# Minibinder design against an Sm domain-containing protein

The target was an Sm domain-containing protein from Candidatus Verstraetearchaeota, possibly a single domain of it.

Target sequence: MPFIKGRSRCEEMSVTSGGRRFIAELNGFVDKSVKVVTVRGTSYEGKLIGYEAGTLTICLEDATVNKEKYSRAIIRGDAISEILLKEKPFDMKGLSDRLQKMFPNMVKYYEDAGFITVMERIRVTVDGVEGTGPMVERVKKVYDTYVLEMKGA

Starting minibinder: QRTFAENLELFQRAIARRHPRLGRRLRRFIRRMRRRGRLRPGGANSEETWDEIDEFLSRLFDEIEEEEQ

Folding the sequences together gives this model.
Amino acid sequence: MPFIKGRSRCEEMSVTSGGRRFIAELNGFVDKSVKVVTVRGTSYEGKLIGYEAGTLTICLEDATVNKEKYSRAIIRGDAISEILLKEKPFDMKGLSDRLQKMFPNMVKYYEDAGFITVMERIRVTVDGVEGTGPMVERVKKVYDTYVLEMKGA
Amino acid sequence: QRTFAENLELFQRAIARRHPRLGRRLRRFIRRMRRRGRLRPGGANSEETWDEIDEFLSRLFDEIEEEEQ
Repeated sequence: MPFIKGRSRCEEMSVTSGGRRFIAELNGFVDKSVKVVTVRGTSYEGKLIGYEAGTLTICLEDATVNKEKYSRAIIRGDAISEILLKEKPFDMKGLSDRLQKMFPNMVKYYEDAGFITVMERIRVTVDGVEGTGPMVERVKKVYDTYVLEMKGA
Repeated sequence: QRTFAENLELFQRAIARRHPRLGRRLRRFIRRMRRRGRLRPGGANSEETWDEIDEFLSRLFDEIEEEEQ
């Protein structure tokens, strides 16, 4: 394998299913509270509001570091050791399983795309249930109950 | 890969196991819709067809909940 100058390994990151899954997970951290540990051991806490996929440079809102508060913090990807999500991610598989118990054989989960269909027509995402009609309202009830259970209330 | 109509028939069988009367009502509904050409294999159902299915199933679930308390 020839030796290549520069940043070629990072620049050649592919859009394989593993890469798409990684990006999907990281997108789930956006707008969430995270803890970022740097390679020097410094800890930042704040809301992830954006990132650059190629470098993993990130932007935090309302960041706290060393007991100092900053309205924005940009942390270079090469300085990051860990990004830790403080909240549990939304469990779409668990929701899909719940819906399948209620509507046997009527539910399909499109994991890569991040949505569920009920009756091939009613679309469910992490943001809620799309559409109108009596069955949509019934699916909304299942969704709302599931969200409350995930929050532990 | 199963069509919507095939999945609806499997759903009917699942309902009939616990709720025989409601399962029979669903079977009659499915047969009526098929005779009217409204449950087409491989094709999209019309808005009118979806509205009819939506209303029927919603009422069916209301009755299922009443039987299960």

All structures and binding effects described here came from computation rather than measurement.

Design 1. With serine in place of Leu10, predicted binding was about the same as for the baseline, the best design so far and here the starting sequence. Both side chains lay against the target's Asn105 (residues numbered above 100 all belong to the target). This polar neighbor apparently did not need a hydrophobic partner. Leucine was retained.

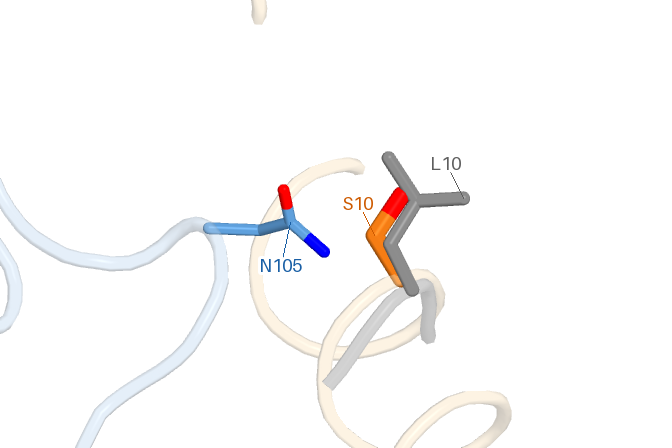
Serine in place of Leu10 beside Asn105, with the old side chain gray, the new one orange and target residues blue. Dashes in these pictures mark polar contacts in a single prediction; the text goes by what most predictions agree on, which may be fewer bonds.

Design 2. Valine in place of Phe11 gave a binder predicted to be far looser than the baseline. From the binder's first helix, the ring had covered Phe103, Pro104 and Met106 in a target loop, whereas valine reached only Met106. Phe4 also lost its backbone hydrogen bond to Glu120, and Leu8 its contact with Met106. Valine was probably too short for this hydrophobic patch, and it was discarded.

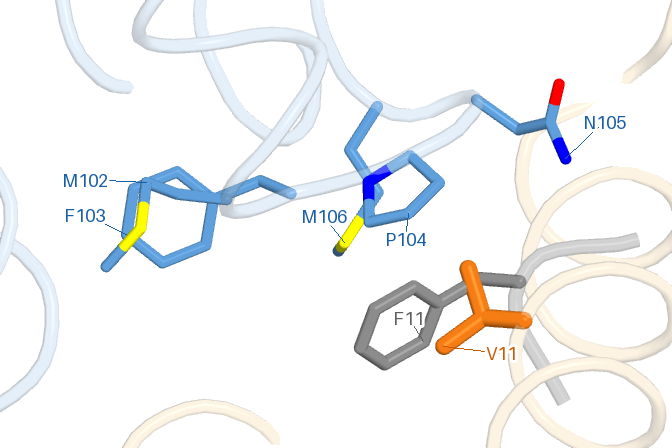
Valine in place of Phe11, with the target stretch from Met102 to Met106.

Design 3. Relative to the baseline, the variant with asparagine in place of Phe61 was predicted to bind worse. The ring, on the binder's third helix, had rested against Phe103, Met135 and Arg138, and asparagine kept only Arg138. A small polar amide presumably made a poor partner for the two hydrophobic residues. The baseline stood.

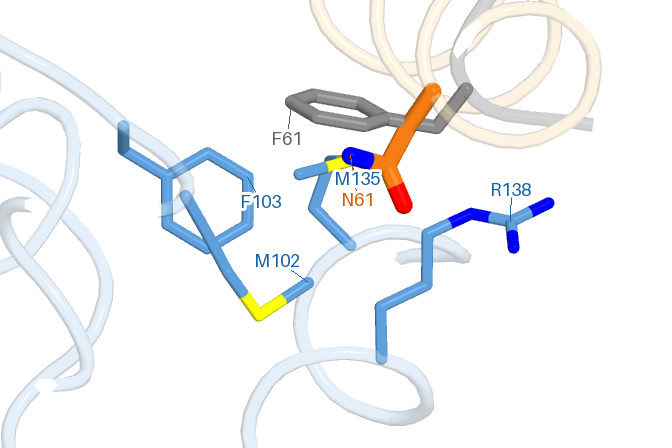
Asparagine in place of Phe61, with target residues Met102, Phe103, Met135 and Arg138.

Design 4. Valine in place of Ala14 did not appreciably alter the predicted association with the target. Both residues touched Pro104, and the extra methyl groups found no new partner, so alanine stayed.

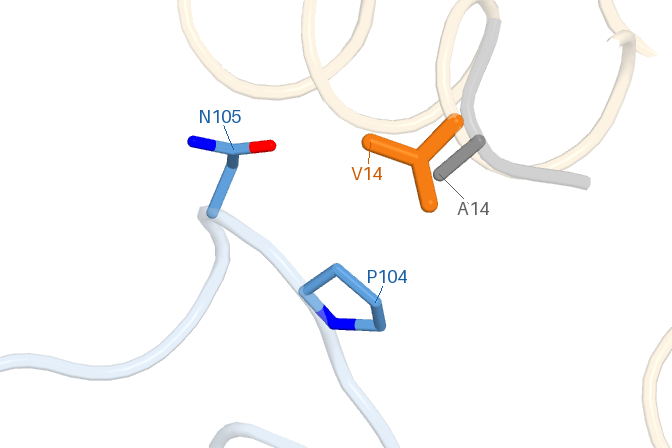
Valine in place of Ala14, near Pro104 and Asn105 of the target.

Design 5. With methionine in place of Phe61, predicted binding improved. Methionine kept the contacts with Phe103 and Arg138 and exchanged Met135 for Met102. Unlike asparagine it preserved the hydrophobic character of the position, and its flexible chain may have fitted more easily in this setting than the rigid ring. This design became the baseline.

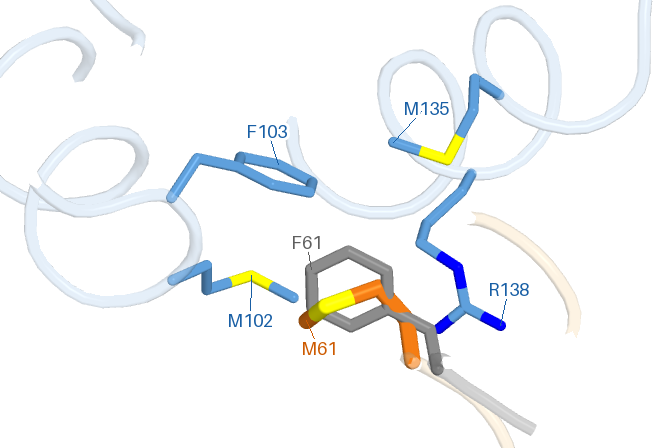
Methionine in place of Phe61, with target residues Met102, Phe103, Met135 and Arg138.

Design 6. With lysine in place of Leu57 and proline in place of Glu65, predicted binding was far weaker than for the baseline. Leu57 had sat against Met119 and Met135, and Glu65 had formed a salt bridge with Arg138. The mutant could not be placed reliably on the target, so its contacts were unknown. A charge between methionines and a proline in a helix were both plausible causes, but their effects could not be separated. Neither was kept.

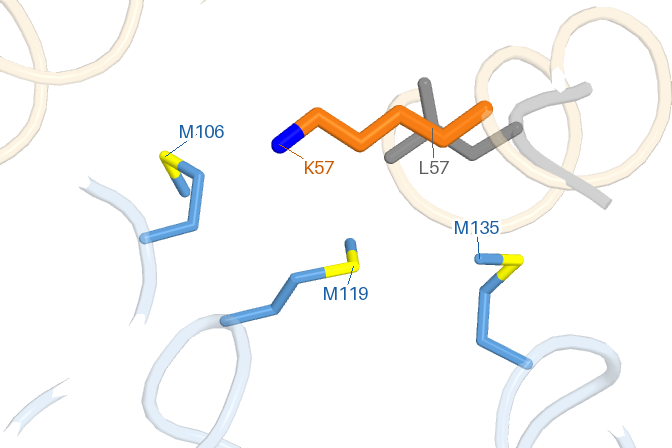
Lysine in place of Leu57, with target residues Met106, Met119 and Met135.

Design 7. Arginine in place of Trp50, together with leucine in place of Ser58, gave a binder expected to be tighter than the baseline. Like the tryptophan, Arg50 lay against Arg121, and it added a hydrogen bond to the Met119 backbone, though it brought two positive charges close together. Leu58 kept serine's contacts with Pro134 and Met135 and leaned on Arg138, without the earlier backbone hydrogen bond.

The binder's Asp51 and Asp54 gained salt bridges with Arg121, and Asp51 also met Pro134. These gains may have outweighed the loss of hydrogen bonds from Phe4 to Glu120 and Asp54 to Met135, and of the contact between Leu57 and Met135. Neither mutation could be credited alone, and both entered the baseline.

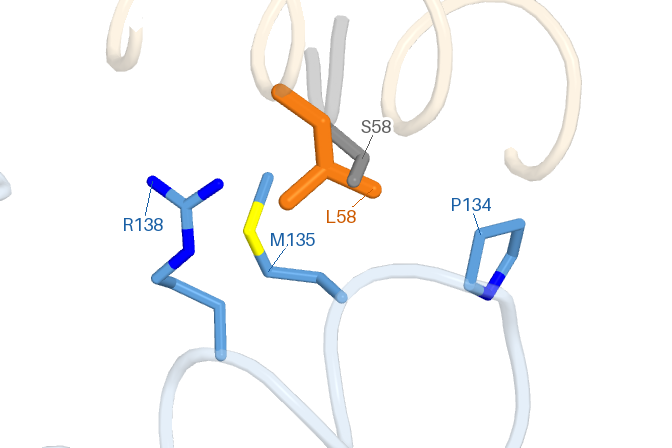
Leucine in place of Ser58, with target residues Pro134, Met135 and Arg138.

Design 8. Relative to the baseline, the variant with glutamate in place of Leu58 was predicted to bind worse. Glutamate still touched Pro134 and Met135, and it formed a salt bridge and a backbone hydrogen bond with Arg138. Met61 picked up Met102 and Arg138, but Asp51 lost Pro134, Asp54 lost Met135 and Phe4 lost Met119. The new charge pair seemingly did not repay the loss of leucine's hydrophobic cover, so leucine stayed.

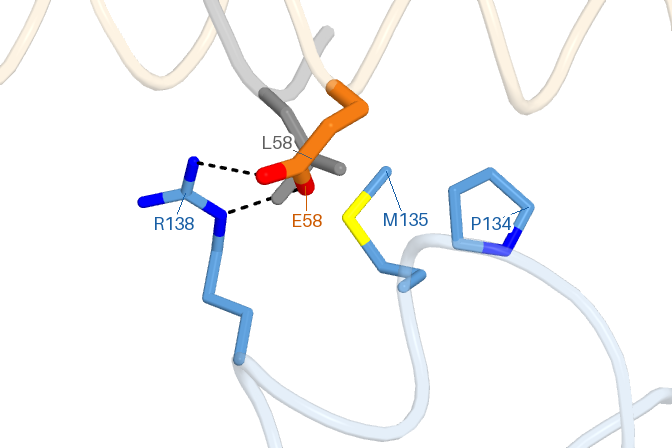
Glutamate in place of Leu58, with target residues Pro134, Met135 and Arg138.

Design 9. Isoleucine in place of Glu47 left the predicted association essentially unchanged. The salt bridge with Arg121, on a target strand, gave way to a glancing contact. That bridge may have been dispensable because Asp51 and Asp54 already paired with the same arginine. The mutation was not carried forward.

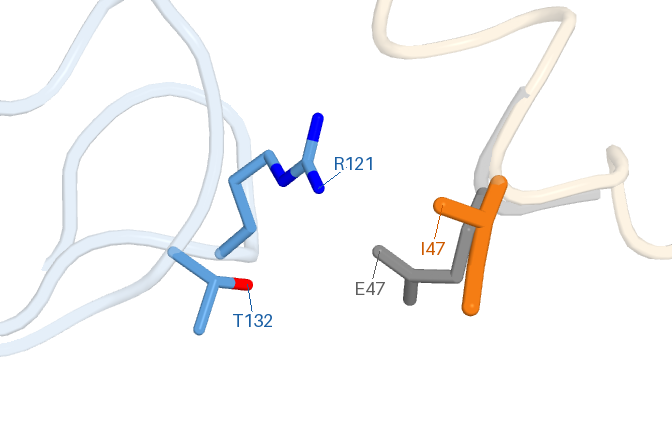
Isoleucine in place of Glu47, near Arg121 and Thr132 of the target.

Design 10. With serine in place of Leu8, predicted binding deteriorated. Leucine had packed against Met106, which serine hardly reached. Arg50 also moved from the Met119 backbone to Thr132 and Gly133, and Asp51 lost its salt bridge with Arg121. Position 8 appeared to need hydrophobic bulk, and leucine was retained.

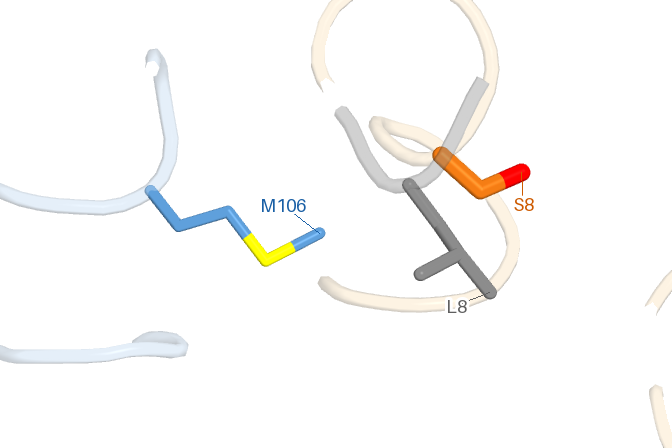
Serine in place of Leu8, beside the target's Met106.

Design 11. With lysine in place of Arg18, predicted binding was about the same as for the baseline. Arginine had only grazed Lys101 and Pro104, and lysine made no lasting contact, so there was probably little to lose at this edge of the interface. Arginine stayed.

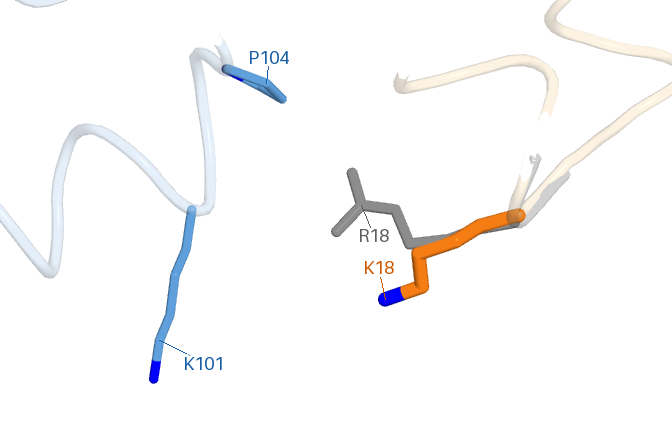
Lysine in place of Arg18, with target residues Lys101 and Pro104.

Design 12. Tryptophan in place of Leu8 gave a binder predicted to be on par with the baseline. The larger side chain kept Met106 and reached Met119, but the binder's Phe4 lost both, so the ring may simply have taken over its neighbor's role. Gly42 gained a backbone hydrogen bond to Glu120, and Arg50 switched its hydrogen bond from Met119 to Thr132. The baseline was unchanged.

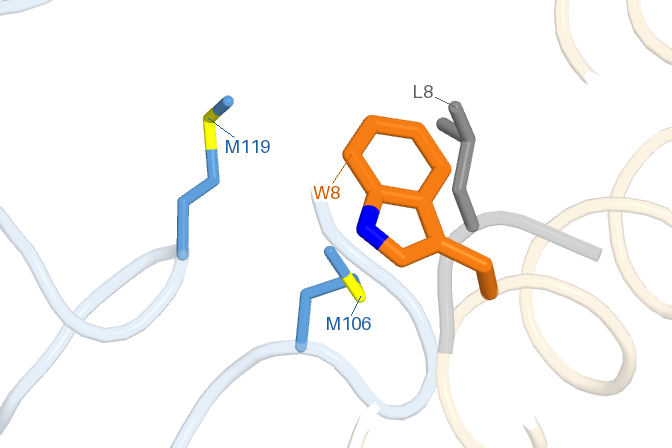
Tryptophan in place of Leu8, with target residues Met106 and Met119.

Design 13. Relative to the baseline, the variant with threonine in place of Phe11 was expected to bind worse. Threonine touched Pro104 and hydrogen-bonded to its backbone, but gave up Phe103 and Met106. As with valine, a short branched side chain seemed unable to cover the patch, even with an added polar contact. It was not kept.

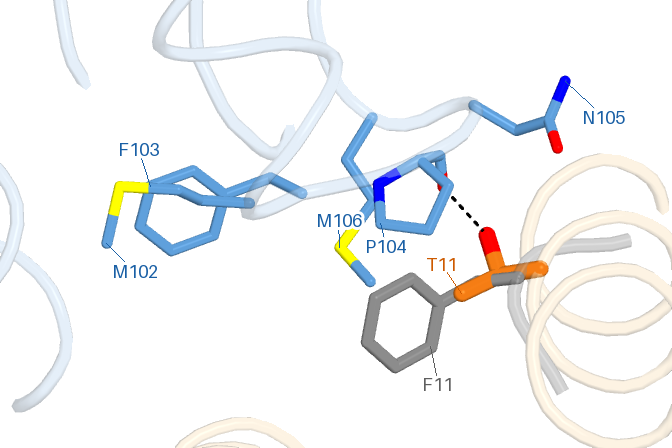
Threonine in place of Phe11, with the target stretch from Met102 to Met106.

Design 14. Phenylalanine in place of Met61, a return to the starting residue, did not noticeably alter the predicted association. In this baseline methionine touched Phe103 and Met135. The ring kept both and added Met102, while Asp54 regained its hydrogen bond to the Met135 backbone. Methionine's advantage in design 5 may therefore have depended on the surrounding sequence, though the contacts did not show how. Methionine stayed.

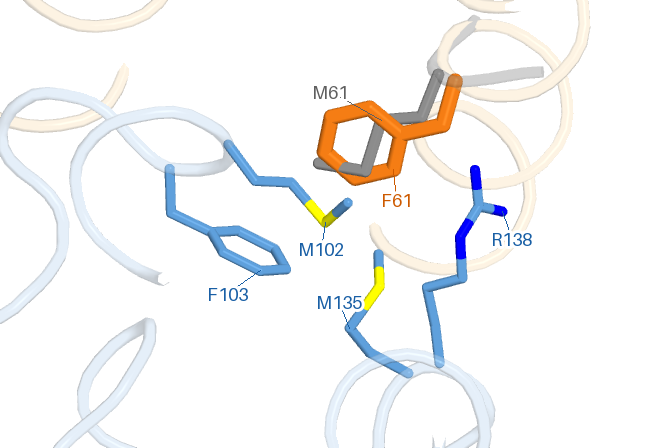
Phenylalanine in place of Met61, with target residues Met102, Phe103, Met135 and Arg138.

Design 15. With methionine in place of Leu57, predicted binding remained comparable. Both side chains rested on Met119, as expected of an exchange between hydrophobic residues of similar size. Leucine was retained.

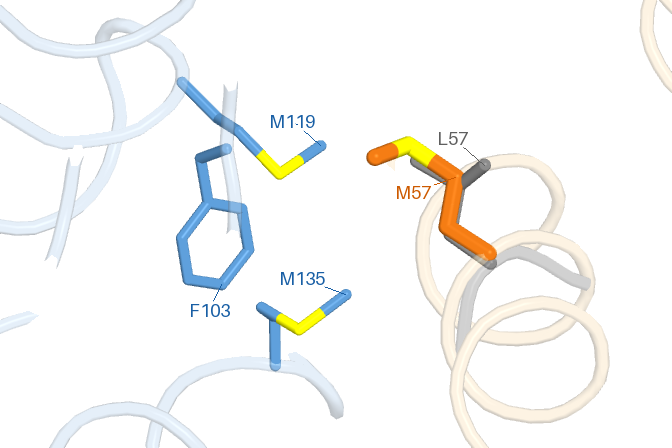
Methionine in place of Leu57, with target residues Phe103, Met119 and Met135.

Design 16. With glycine in place of Leu8 and phenylalanine in place of Glu47, predicted binding was far weaker than for the baseline. Glycine scarcely touched Met106, and phenylalanine gave up the salt bridge with Arg121 without finding a steady partner. Designs 9 and 10 made position 8 the likelier cause, and glycine also tends to destabilize helices, but neither mutation was tested alone. Both were discarded.

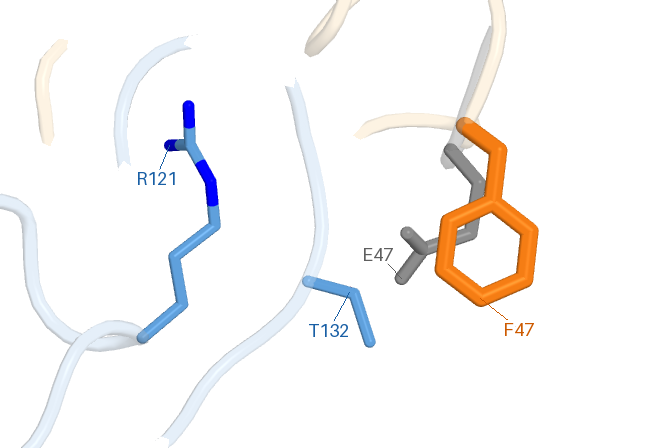
Phenylalanine in place of Glu47, with target residues Arg121 and Thr132.

Design 17. Arginine in place of Phe11, together with glutamate in place of Arg18, gave a binder predicted to be looser than the baseline. Arg11 left Phe103, Pro104 and Met106 to lie against Asn105 and Met119, forming a hydrogen bond to the Asn105 backbone and a salt bridge with Glu120. Glu18 had no stable contact, where arginine had brushed Lys101 and Pro104.

Asn7 gained a hydrogen bond to Glu120 and Leu57 met Met106 and Met135, but Phe4, Leu10 and Ala14 lost their respective contacts with Met106, Asn105 and Pro104. The new contacts apparently did not replace the packing along this loop, although the two mutations' shares were unresolved. The baseline stood.

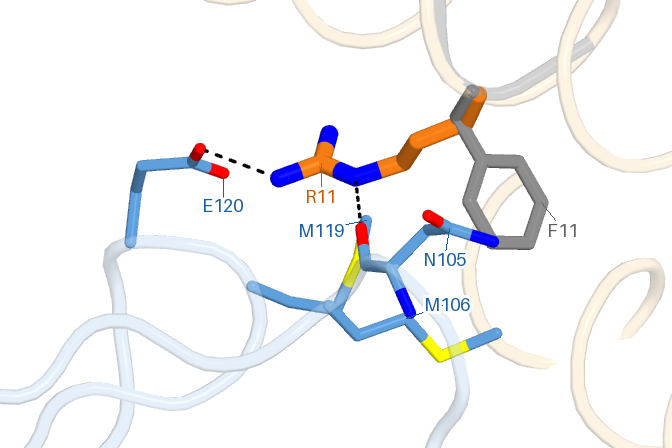
Arginine in place of Phe11, with the old binder laid onto the new pose and target residues Asn105, Met106, Met119 and Glu120.

Design 18. Relative to the baseline, the variant with methionine in place of Phe11 was predicted to bind better. Methionine lost Met106 but held both Phe103 and Pro104, which valine, threonine and arginine had not. Asn7 gained a hydrogen bond to Glu120, and Asp54 one to the Met135 backbone. A long, flexible hydrophobic chain may have covered the patch while letting both helices settle against the target. This design became the baseline.

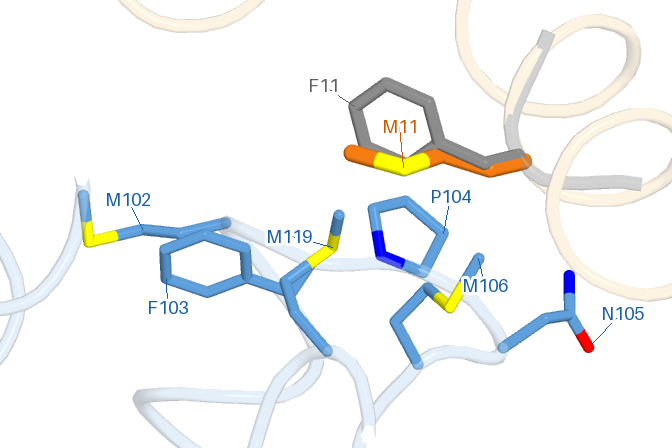
Methionine in place of Phe11, with target residues Met102 to Met106 and Met119.

Design 19. Tyrosine in place of Arg50 left the predicted association about the same. Tyrosine still lay against Arg121 and removed the pairing of like charges, but the hydrogen bond to the Met119 backbone disappeared, as did the one from Asn7 to Glu120. These effects may have cancelled, and arginine stayed.

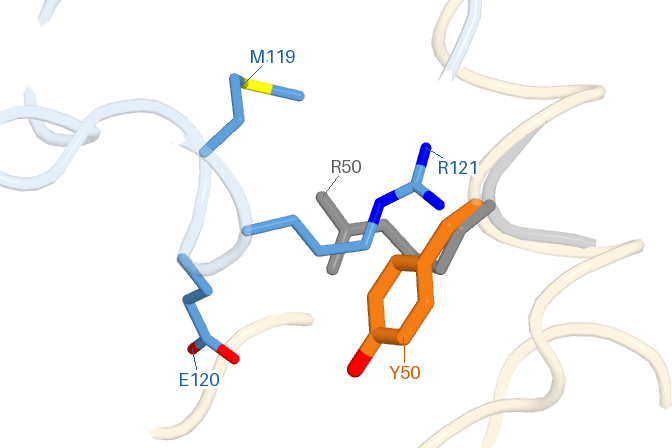
Tyrosine in place of Arg50, with target residues Met119, Glu120 and Arg121.

Design 18 was the best overall, with a confidently modelled interface and far better predicted binding than the start. It carried methionine in place of Phe11 and Phe61, arginine in place of Trp50 and leucine in place of Ser58.

Final sequence: QRTFAENLELMQRAIARRHPRLGRRLRRFIRRMRRRGRLRPGGANSEETRDEIDEFLLRLMDEIEEEEQ

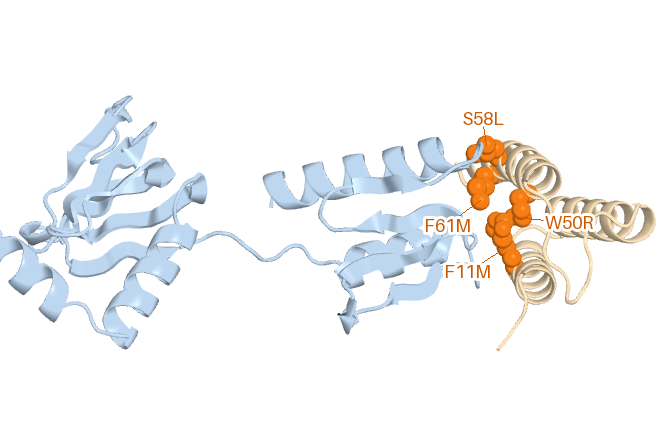
The whole final complex, with the target pale blue, the binder pale orange and side chains that differ from the start as orange spheres.

For this target, the predictions favored hydrophobic side chains with enough reach on the binder's first and third helices. Position 11 did best with methionine against Phe103 and Pro104, and position 8 suited leucine or tryptophan against Met106. Position 61 suited methionine or phenylalanine against Phe103 and Met135, position 58 favored leucine over glutamate at Pro134 and Met135, and position 57 accepted leucine or methionine beside Met119. Phe4 contributed contacts with Met106, Met119 and Glu120 but was never varied.

Around this core, the best model paired the binder's Glu47, Asp51 and Asp54 with Arg121, and Asp62 and Glu65 with Arg138. Of these acids only Glu47 was changed alone, and it appeared dispensable. Positions 10, 14 and 18 tolerated the single mutations tried, and position 50 accepted arginine or tyrosine.

The predictions argued against short or polar residues at positions 8, 11 and 61, and against combining lysine at 57 with proline at 65. They also disfavored trading hydrophobic packing at 11 or 58 for a hydrogen bond or salt bridge.